# Designing a nanobody against a TusA family sulfurtransferase

The target was a sulfurtransferase TusA family protein from a Candidatus Bathyarchaeota archaeon.

Target sequence: MDRLILDARGKMCPWPVLLTSEKLKTIDSGALIEVIVDYPPAKENVVRFAEMKGHVVVDVKEENGQWRIIIKKS

Starting nanobody, numbered sequentially along the chain: QVQLVESGGGLVQAGGSLRLSCAASERIDSMYGMGWFRQAPGKEREFVAAIQIKRGPTDYADSVKGRFTISRDNNKNTISLQMNSLKPEDTAVYYCAAITIKNYDGRPEFYFHWGQGTQVTVSS

Predicted complex (target, then binder):
Amino acid sequence: MDRLILDARGKMCPWPVLLTSEKLKTIDSGALIEVIVDYPPAKENVVRFAEMKGHVVVDVKEENGQWRIIIKKS
Amino acid sequence: QVQLVESGGGLVQAGGSLRLSCAASERIDSMYGMGWFRQAPGKEREFVAAIQIKRGPTDYADSVKGRFTISRDNNKNTISLQMNSLKPEDTAVYYCAAITIKNYDGRPEFYFHWGQGTQVTVSS
């Protein structure tokens, strides 16, 4: 099953967090999303937001100044 | 609780212009960022434009760059979206969004606020 992708590259804080929040509302509990950011504070804020909302950050993959954040919706 | 009220929507011919306004119930210089989103029928809500209130940078969706301009007026406690060269594809409900933060031990918490939306219809 393909993972839902939210491409938030080029967005400065705090917009990746809001976009993540909105995308998570569209999926069911237990589903995964992949959030792509290219700004280090955005990566930190997205991870923190997901965890504070009770979701699970399954993985964070870093490549060439970009991060792919894998979030499982609780 | 921050309340946001949009205005300025309506029906316009393709190539025309509209100016949207978003009035906030609290001072906008206390907000981390404000912006505009839109939702066309049968589609997900999409990002249009944003401004980071204290630092001032703006951002736009590629589809509106060069046509739309976001601005702020601290005295009127509003942000605006000037929409020029409108296309039928711009038809949507436009929502104002605001983000506030609180810091706890250097850890920001983000709070999101949405307006009710204003309809923009662009006829060919």
């Amino acid at each position: 099953m393909d993972r839902l992708i939210l491409d938030a590259r080029g967005k400065m804080c705090p917009w990746p967090v809001l976009l993540t929040s909105e995308k998570l509302k569209t999926i069911d509990s237990g589903a995964l999303i992949e959030v792509i950011v290219d700004y280090p504070p955005a990566k930190e804020n997205v991870v923190r937001f997901a965890e504070m909302k009770g979701h699970v950050v399954v993985d964070v993959k870093e490549e060439n100044g970009q991060w792919r954040i894998i979030i499982k919706k609780s | 609780q921050v309340q946001l009220v949009e205005s300025g929507g309506g029906l316009v011919q393709a190539g025309g212009s509209l100016r949207l306004s978003c009035a906030a119930s609290e001072r906008i210089d206390s907000m981390y960022g404000m912006g505009w989103f839109r939702q066309a029928p049968g589609k997900e809500r999409e990002f249009v434009a944003a401004i980071q209130i204290k630092r001032g940078p703006t951002d736009y969706a590629d589809s509106v760059k060069g046509r739309f301009t976001i601005s702020r007026d601290n005295n009127k406690n509003t942000i605006s979206l000037q929409m020029n060269s409108l296309k039928p594809e711009d038809t949507a409900v436009y929502y104002c969004a605001a983000i506030t933060i609180k810091n706890y031990d250097g850890r920001p918490e983000f709070y999101f606020h949405w307006g009710q939306g204003t309809q923009v219809t662009v006829s060919s």

All structures and outcomes here come from computation rather than measurement.

1. E109D had no appreciable effect on predicted binding. In the binder's CDR3, the shorter aspartate lay against target M52 just as glutamate had, although binder P57 lost touch with target M12. The starting sequence remained the parent, the best design so far and the basis for the next.

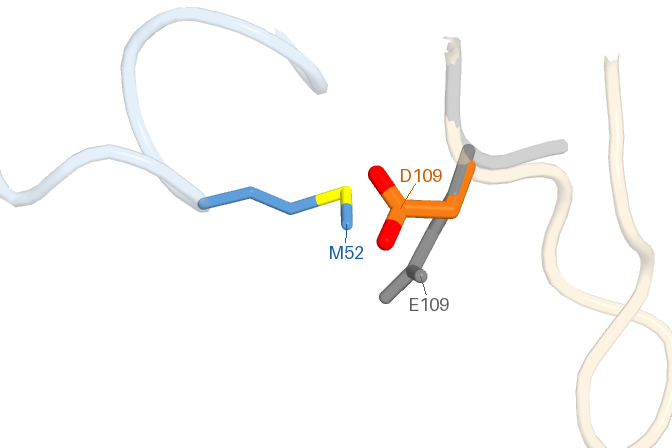
E109D beside target M52, with the old side chain in gray, the new one in orange and the target in blue. In every panel, a dashed line is a polar contact in that particular model; the discussion ignores those that don't recur across predictions.

2. With D59E/F110E, the modelled complex weakened. In the parent, CDR2's D59 formed a salt bridge with target K11, and CDR3's F110 rested on target P14, V17 and N45. The variant could not be placed reliably. Putting a charge on that largely nonpolar patch may have been costly, but the two substitutions were not separated.

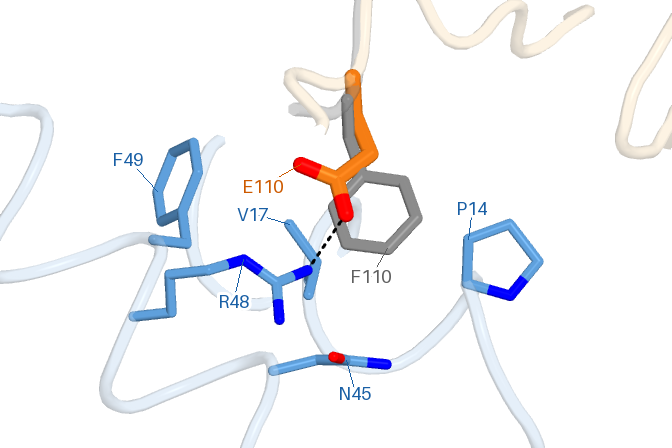
F110E with target P14, V17, N45, R48 and F49.

3. The binder received M34W/G35Y, and the outcome was a steep decline in predicted binding. Both CDR1 residues had only grazed target W15, and no dependable pose emerged afterward. Two large rings may have crowded the interface or disturbed the nanobody's fold.

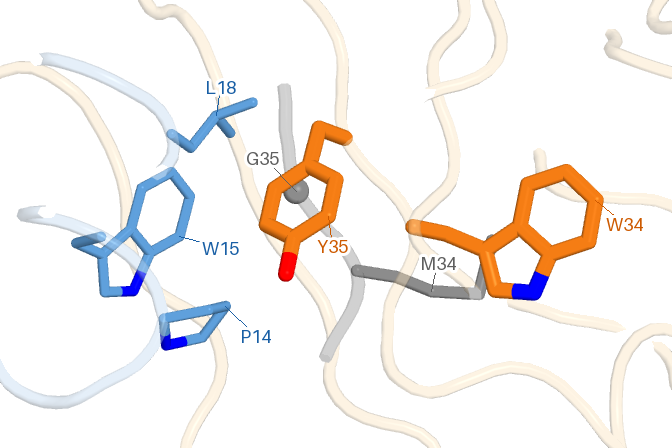
M34W/G35Y near target P14, W15 and L18.

4. Under G33L/F110S, interaction with the target was predicted to be strongly disfavoured. Leucine added bulk where CDR1's G33 had skimmed target W15, while serine removed the ring that covered target P14, V17 and N45. Either could have hurt, and there was no trustworthy structure to tell them apart.

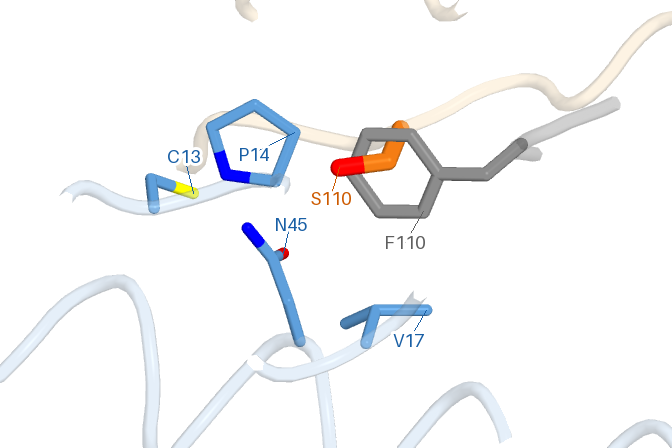
F110S with target C13, P14, V17 and N45.

5. The binder carrying A50G outperformed the parent in predicted binding. Removing this CDR2 methyl group left position 50 hardly touching target W15, but binder F47 now met that tryptophan. Binder D59 also traded its salt bridge with target K11 for a hydrogen bond to the backbone of target M12. The extra room plausibly let W15 settle against the framework. This design became the parent.

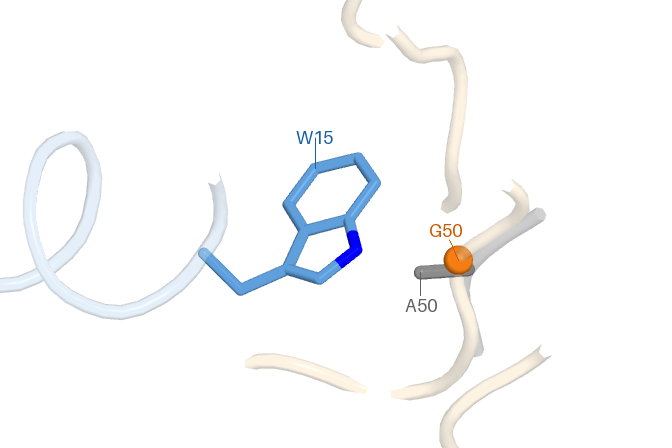
A50G beside target W15.

6. D105G left predicted binding about the same. Neither aspartate nor glycine at this CDR3 position made lasting contact with the target, which probably explains the indifference. The substitution was not kept.

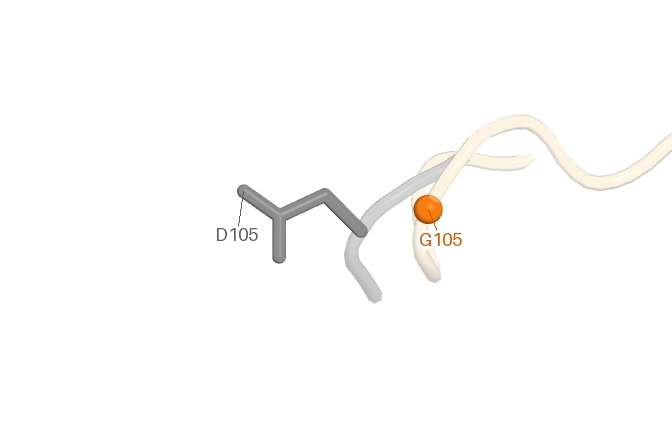
D105G, with no target residue near enough to draw.

7. Owing to I99T/R107K, the modelled complex weakened sharply. In CDR3, I99 had nestled against target P14, W15 and L18, while R107 only brushed target R48. A polar hydroxyl may have suited that hydrophobic cluster poorly, but the variant's placement was uncertain and the lysine could have contributed.

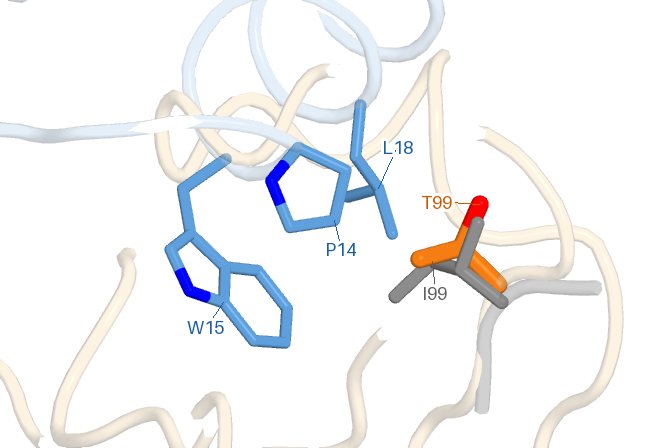
I99T laid onto the parent's pose, with target P14, W15 and L18.

8. The next change was D59W/I99F, and predicted binding fell a long way. Binder D59 had touched target W15 and hydrogen-bonded to the M12 backbone, and binder I99 also bordered W15. No reliable pose was found, so crowding of that tryptophan by two bigger side chains is only a plausible reading.

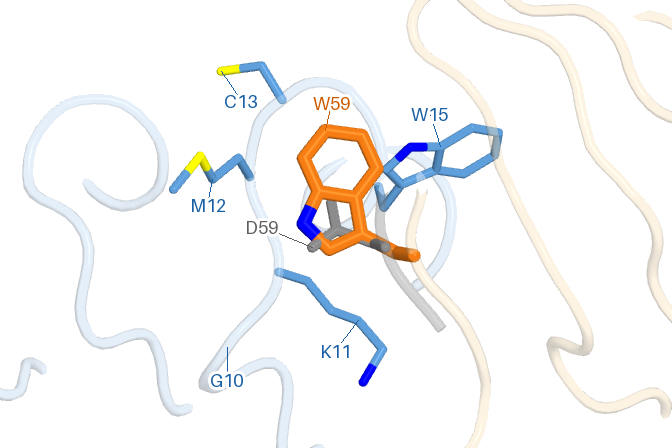
D59W with target G10, K11, M12, C13 and W15.

9. Under I99A/E109D, the predicted interaction was favoured. Alanine kept the contact with target P14 but gave up W15 and L18, while binder position 109 exchanged its contact with target M52 for a salt bridge to R48. Binder R107 replaced P108 against that arginine, and binder F112 lost target S21 and F49. E109D alone had been neutral in an earlier parent, which hints at a role for the smaller residue 99, but I99A was never tried alone. Both substitutions joined A50G in the new parent.

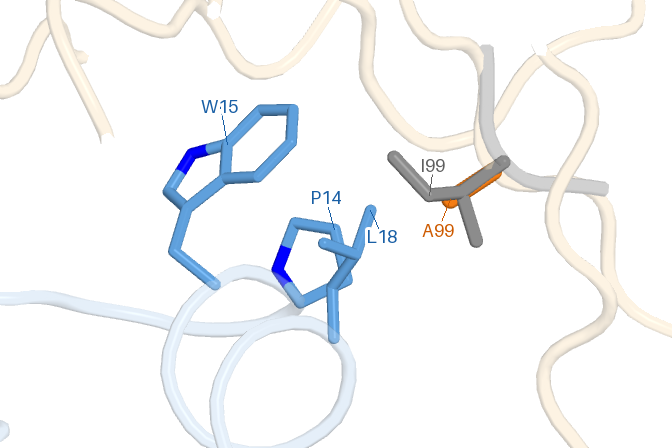
I99A with target P14, W15 and L18.

10. The binder carrying D59Y underperformed the parent in predicted binding. Tyrosine preserved aspartate's contacts with target K11 and W15 and its hydrogen bond to the M12 backbone. The differences lay in the framework: binder E44 reached target T26, binder W114 left target L18, and binder R45 paired with target E22 while approaching the like-charged K25. The lost packing and the repulsion may have outweighed the gains in this parent.

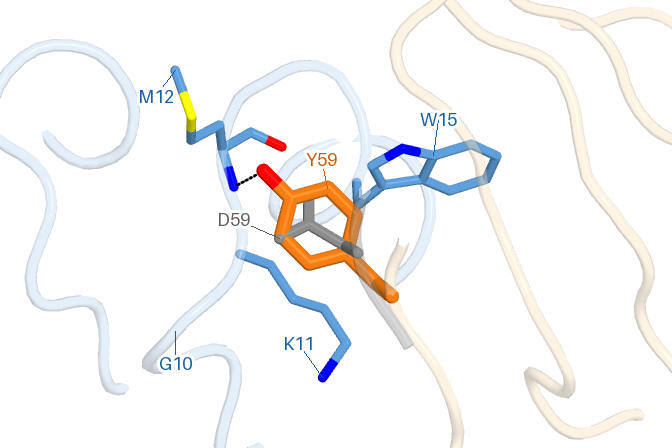
D59Y with target G10, K11, M12 and W15.

11. Q52I/D59Y weakened predicted binding. In CDR2, Q52 had hydrogen-bonded to the backbone of target C13, which an isoleucine side chain cannot do. Both new residues leaned on target M12, but position 59 no longer bonded to its backbone, and binder F37 lost target W15. New contacts, including binder F110 with target C13, apparently did not make up the difference.

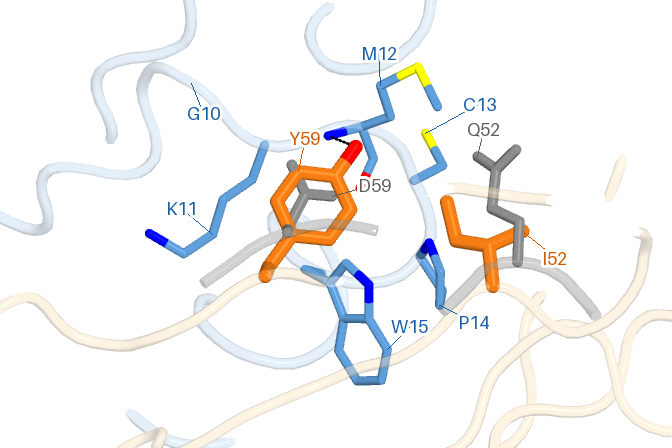
Q52I/D59Y along the target stretch from G10 to W15.

12. With G33V/F112P, the modelled complex became much weaker and had no credible pose. Valine added a branched side chain close to target W15, while proline removed the CDR3 ring lying on target V17 and L18. Crowding, lost packing and a constrained backbone were all possible causes.

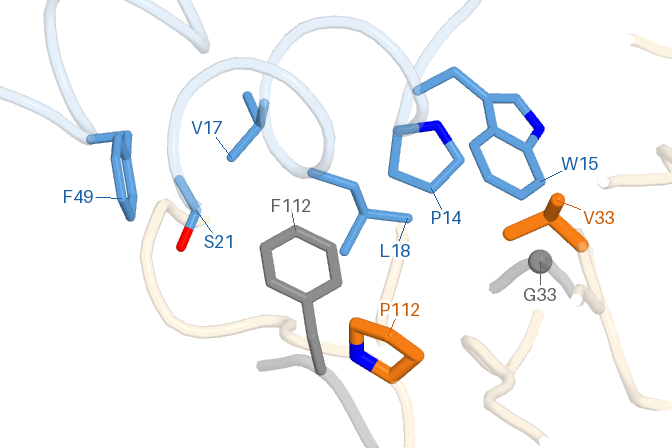
G33V/F112P with target P14, W15, V17, L18, S21 and F49.

13. A single substitution, F110A, brought a decline in predicted binding. Alanine gave up the ring's contacts with target P14, V17 and N45 and merely grazed K53. Its CDR3 neighbours both left target R48, with binder R107 moving to target M52 and binder D109 to target K53. The phenylalanine therefore seemed to hold the loop in place as well as cover nonpolar surface.

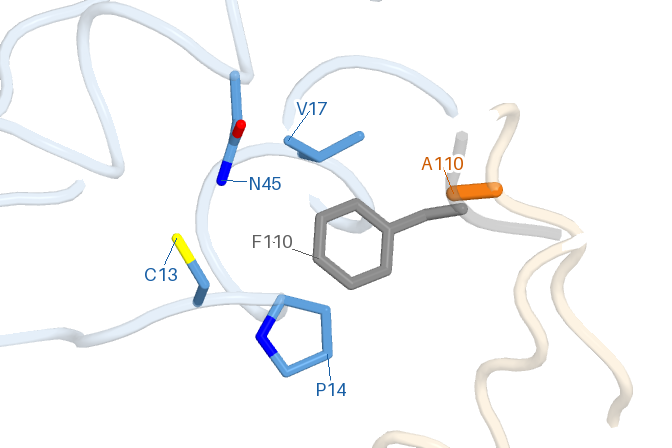
F110A with target C13, P14, V17 and N45.

14. Under G35I/F112L, binding was predicted to be heavily disfavoured. Isoleucine enlarged a CDR1 glycine bordering target W15, and leucine replaced the ring on target V17 and L18. Both new side chains were hydrophobic, so shape may have mattered more than greasiness, although the binder could not be positioned with confidence.

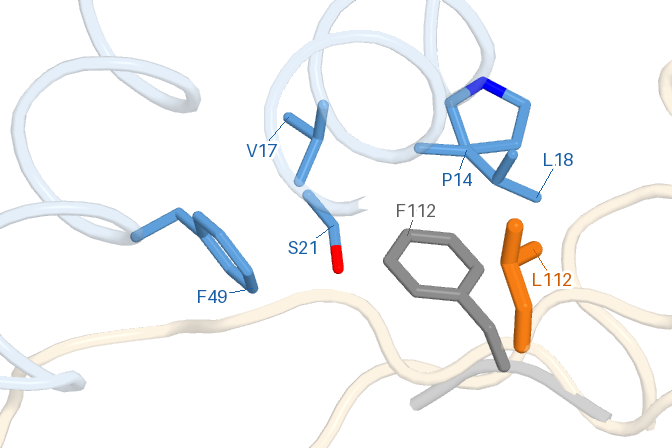
F112L laid onto the parent's pose, with target P14, V17, L18, S21 and F49.

15. The design carrying D59Y/Y111F fell short of the parent in predicted binding. CDR3 position 111 had no persistent target contact with or without its hydroxyl. Binder Y59 kept the local contacts, the framework changes of design 10 recurred, and binder F37 also lost target W15. The result resembled that of D59Y alone.

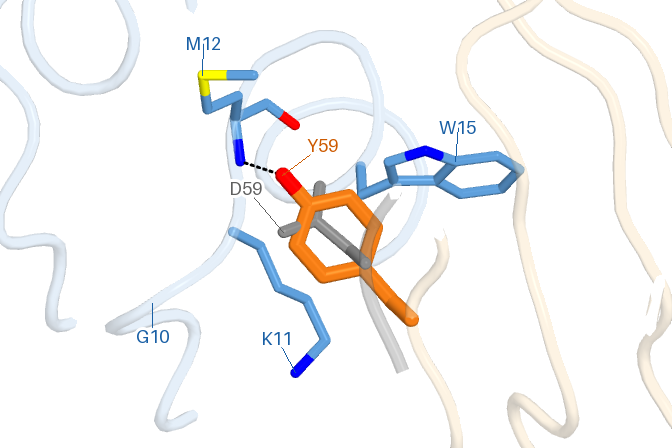
D59Y beside target G10, K11, M12 and W15.

16. R107G/F112L greatly weakened predicted binding. Glycine barely reached target R48, where the binder's arginine had rested, and binder D109 lost its salt bridge to the same residue. Leucine kept target L18 but touched E22 in place of V17. Binder D59 and W114 also came away from target W15 and L18, respectively, suggesting that the pair unsettled more than CDR3.

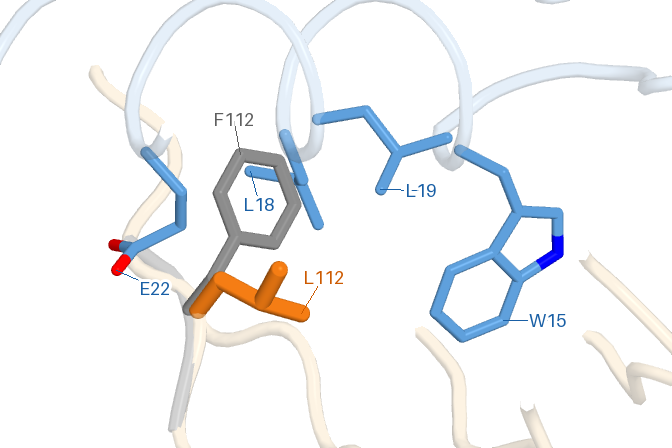
F112L with target W15, L18, L19 and E22, the parent laid onto the new pose.

17. Owing to Y32D/D59Y, the modelled complex strengthened greatly. In CDR1, aspartate kept the old tyrosine's contact with target P14 but released C13, while binder Y59 retained its position's partners. Binder F37 and R45 gained target E22, the latter through a salt bridge, and binder E44 swapped target K23 for T26. Binder F47 and P57 lost target K11 and M12, respectively. Only Y32D distinguished this design from design 10, so it made the difference when Y59 was present, although the contacts do not readily explain so large a gain. Both substitutions were carried forward.

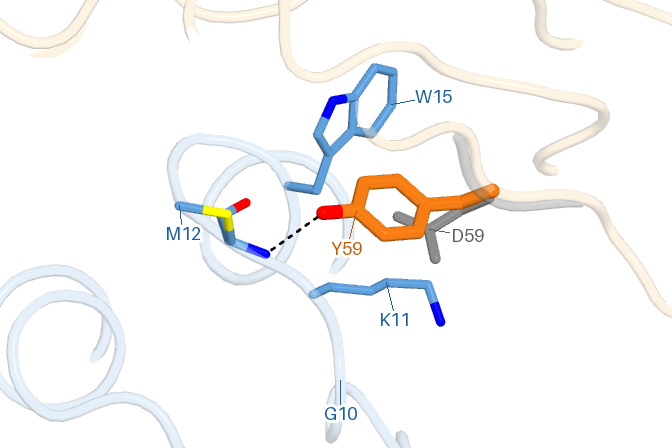
D59Y with target G10, K11, M12 and W15, the previous parent laid onto the new pose.

18. The substitution F112R produced a large drop in predicted binding. In this parent, the ring lay against target V17, L18, S21 and F49, a mostly hydrophobic helical surface. Arginine gave no convincing pose, probably because its charge was costly to bury there. The parent was retained.

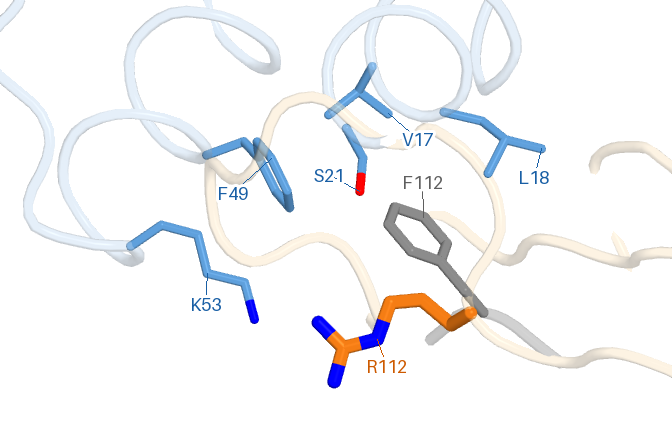
F112R laid onto the parent's pose, with target V17, L18, S21, F49 and K53.

The best overall was design 17, carrying Y32D/A50G/D59Y/I99A/E109D. It had a confidently modelled interface and was predicted to bind far better than the starting nanobody.

Final sequence: QVQLVESGGGLVQAGGSLRLSCAASERIDSMDGMGWFRQAPGKEREFVAGIQIKRGPTYYADSVKGRFTISRDNNKNTISLQMNSLKPEDTAVYYCAAATIKNYDGRPDFYFHWGQGTQVTVSS

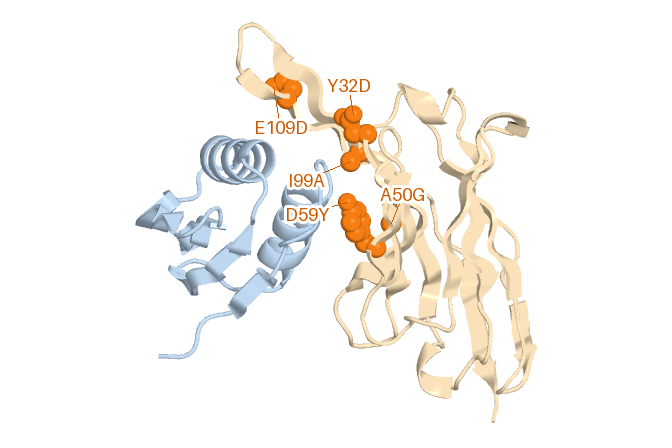
The final complex, with the target in pale blue, the binder in pale orange and the side chains that differ from the start as orange spheres.

For this target, the predictions favoured a binder that surrounds W15 with aromatic side chains while leaving it room. Binder F37, F47 and Y59 supplied the rings, and the best design had glycine at 50 and alanine at 99. Every design that enlarged binder G33 or G35 fared much worse, though each also carried a second substitution.

On the target's helical surface around V17, L18 and F49, the predictions favoured phenylalanine at binder positions 110 and 112. No design replacing either matched its parent, and F110A and F112R each hurt alone, so these are poor places to trim a ring or add a charge.

Around this core, the favoured polar contacts were hydrogen bonds from binder Q52 and Y59 to the backbone of target C13 and M12, and a salt bridge from binder R45 to target E22. Designs with tyrosine at 59 improved only when they also had aspartate at 32, so the predictions support keeping that pair together and avoiding D59Y on its own.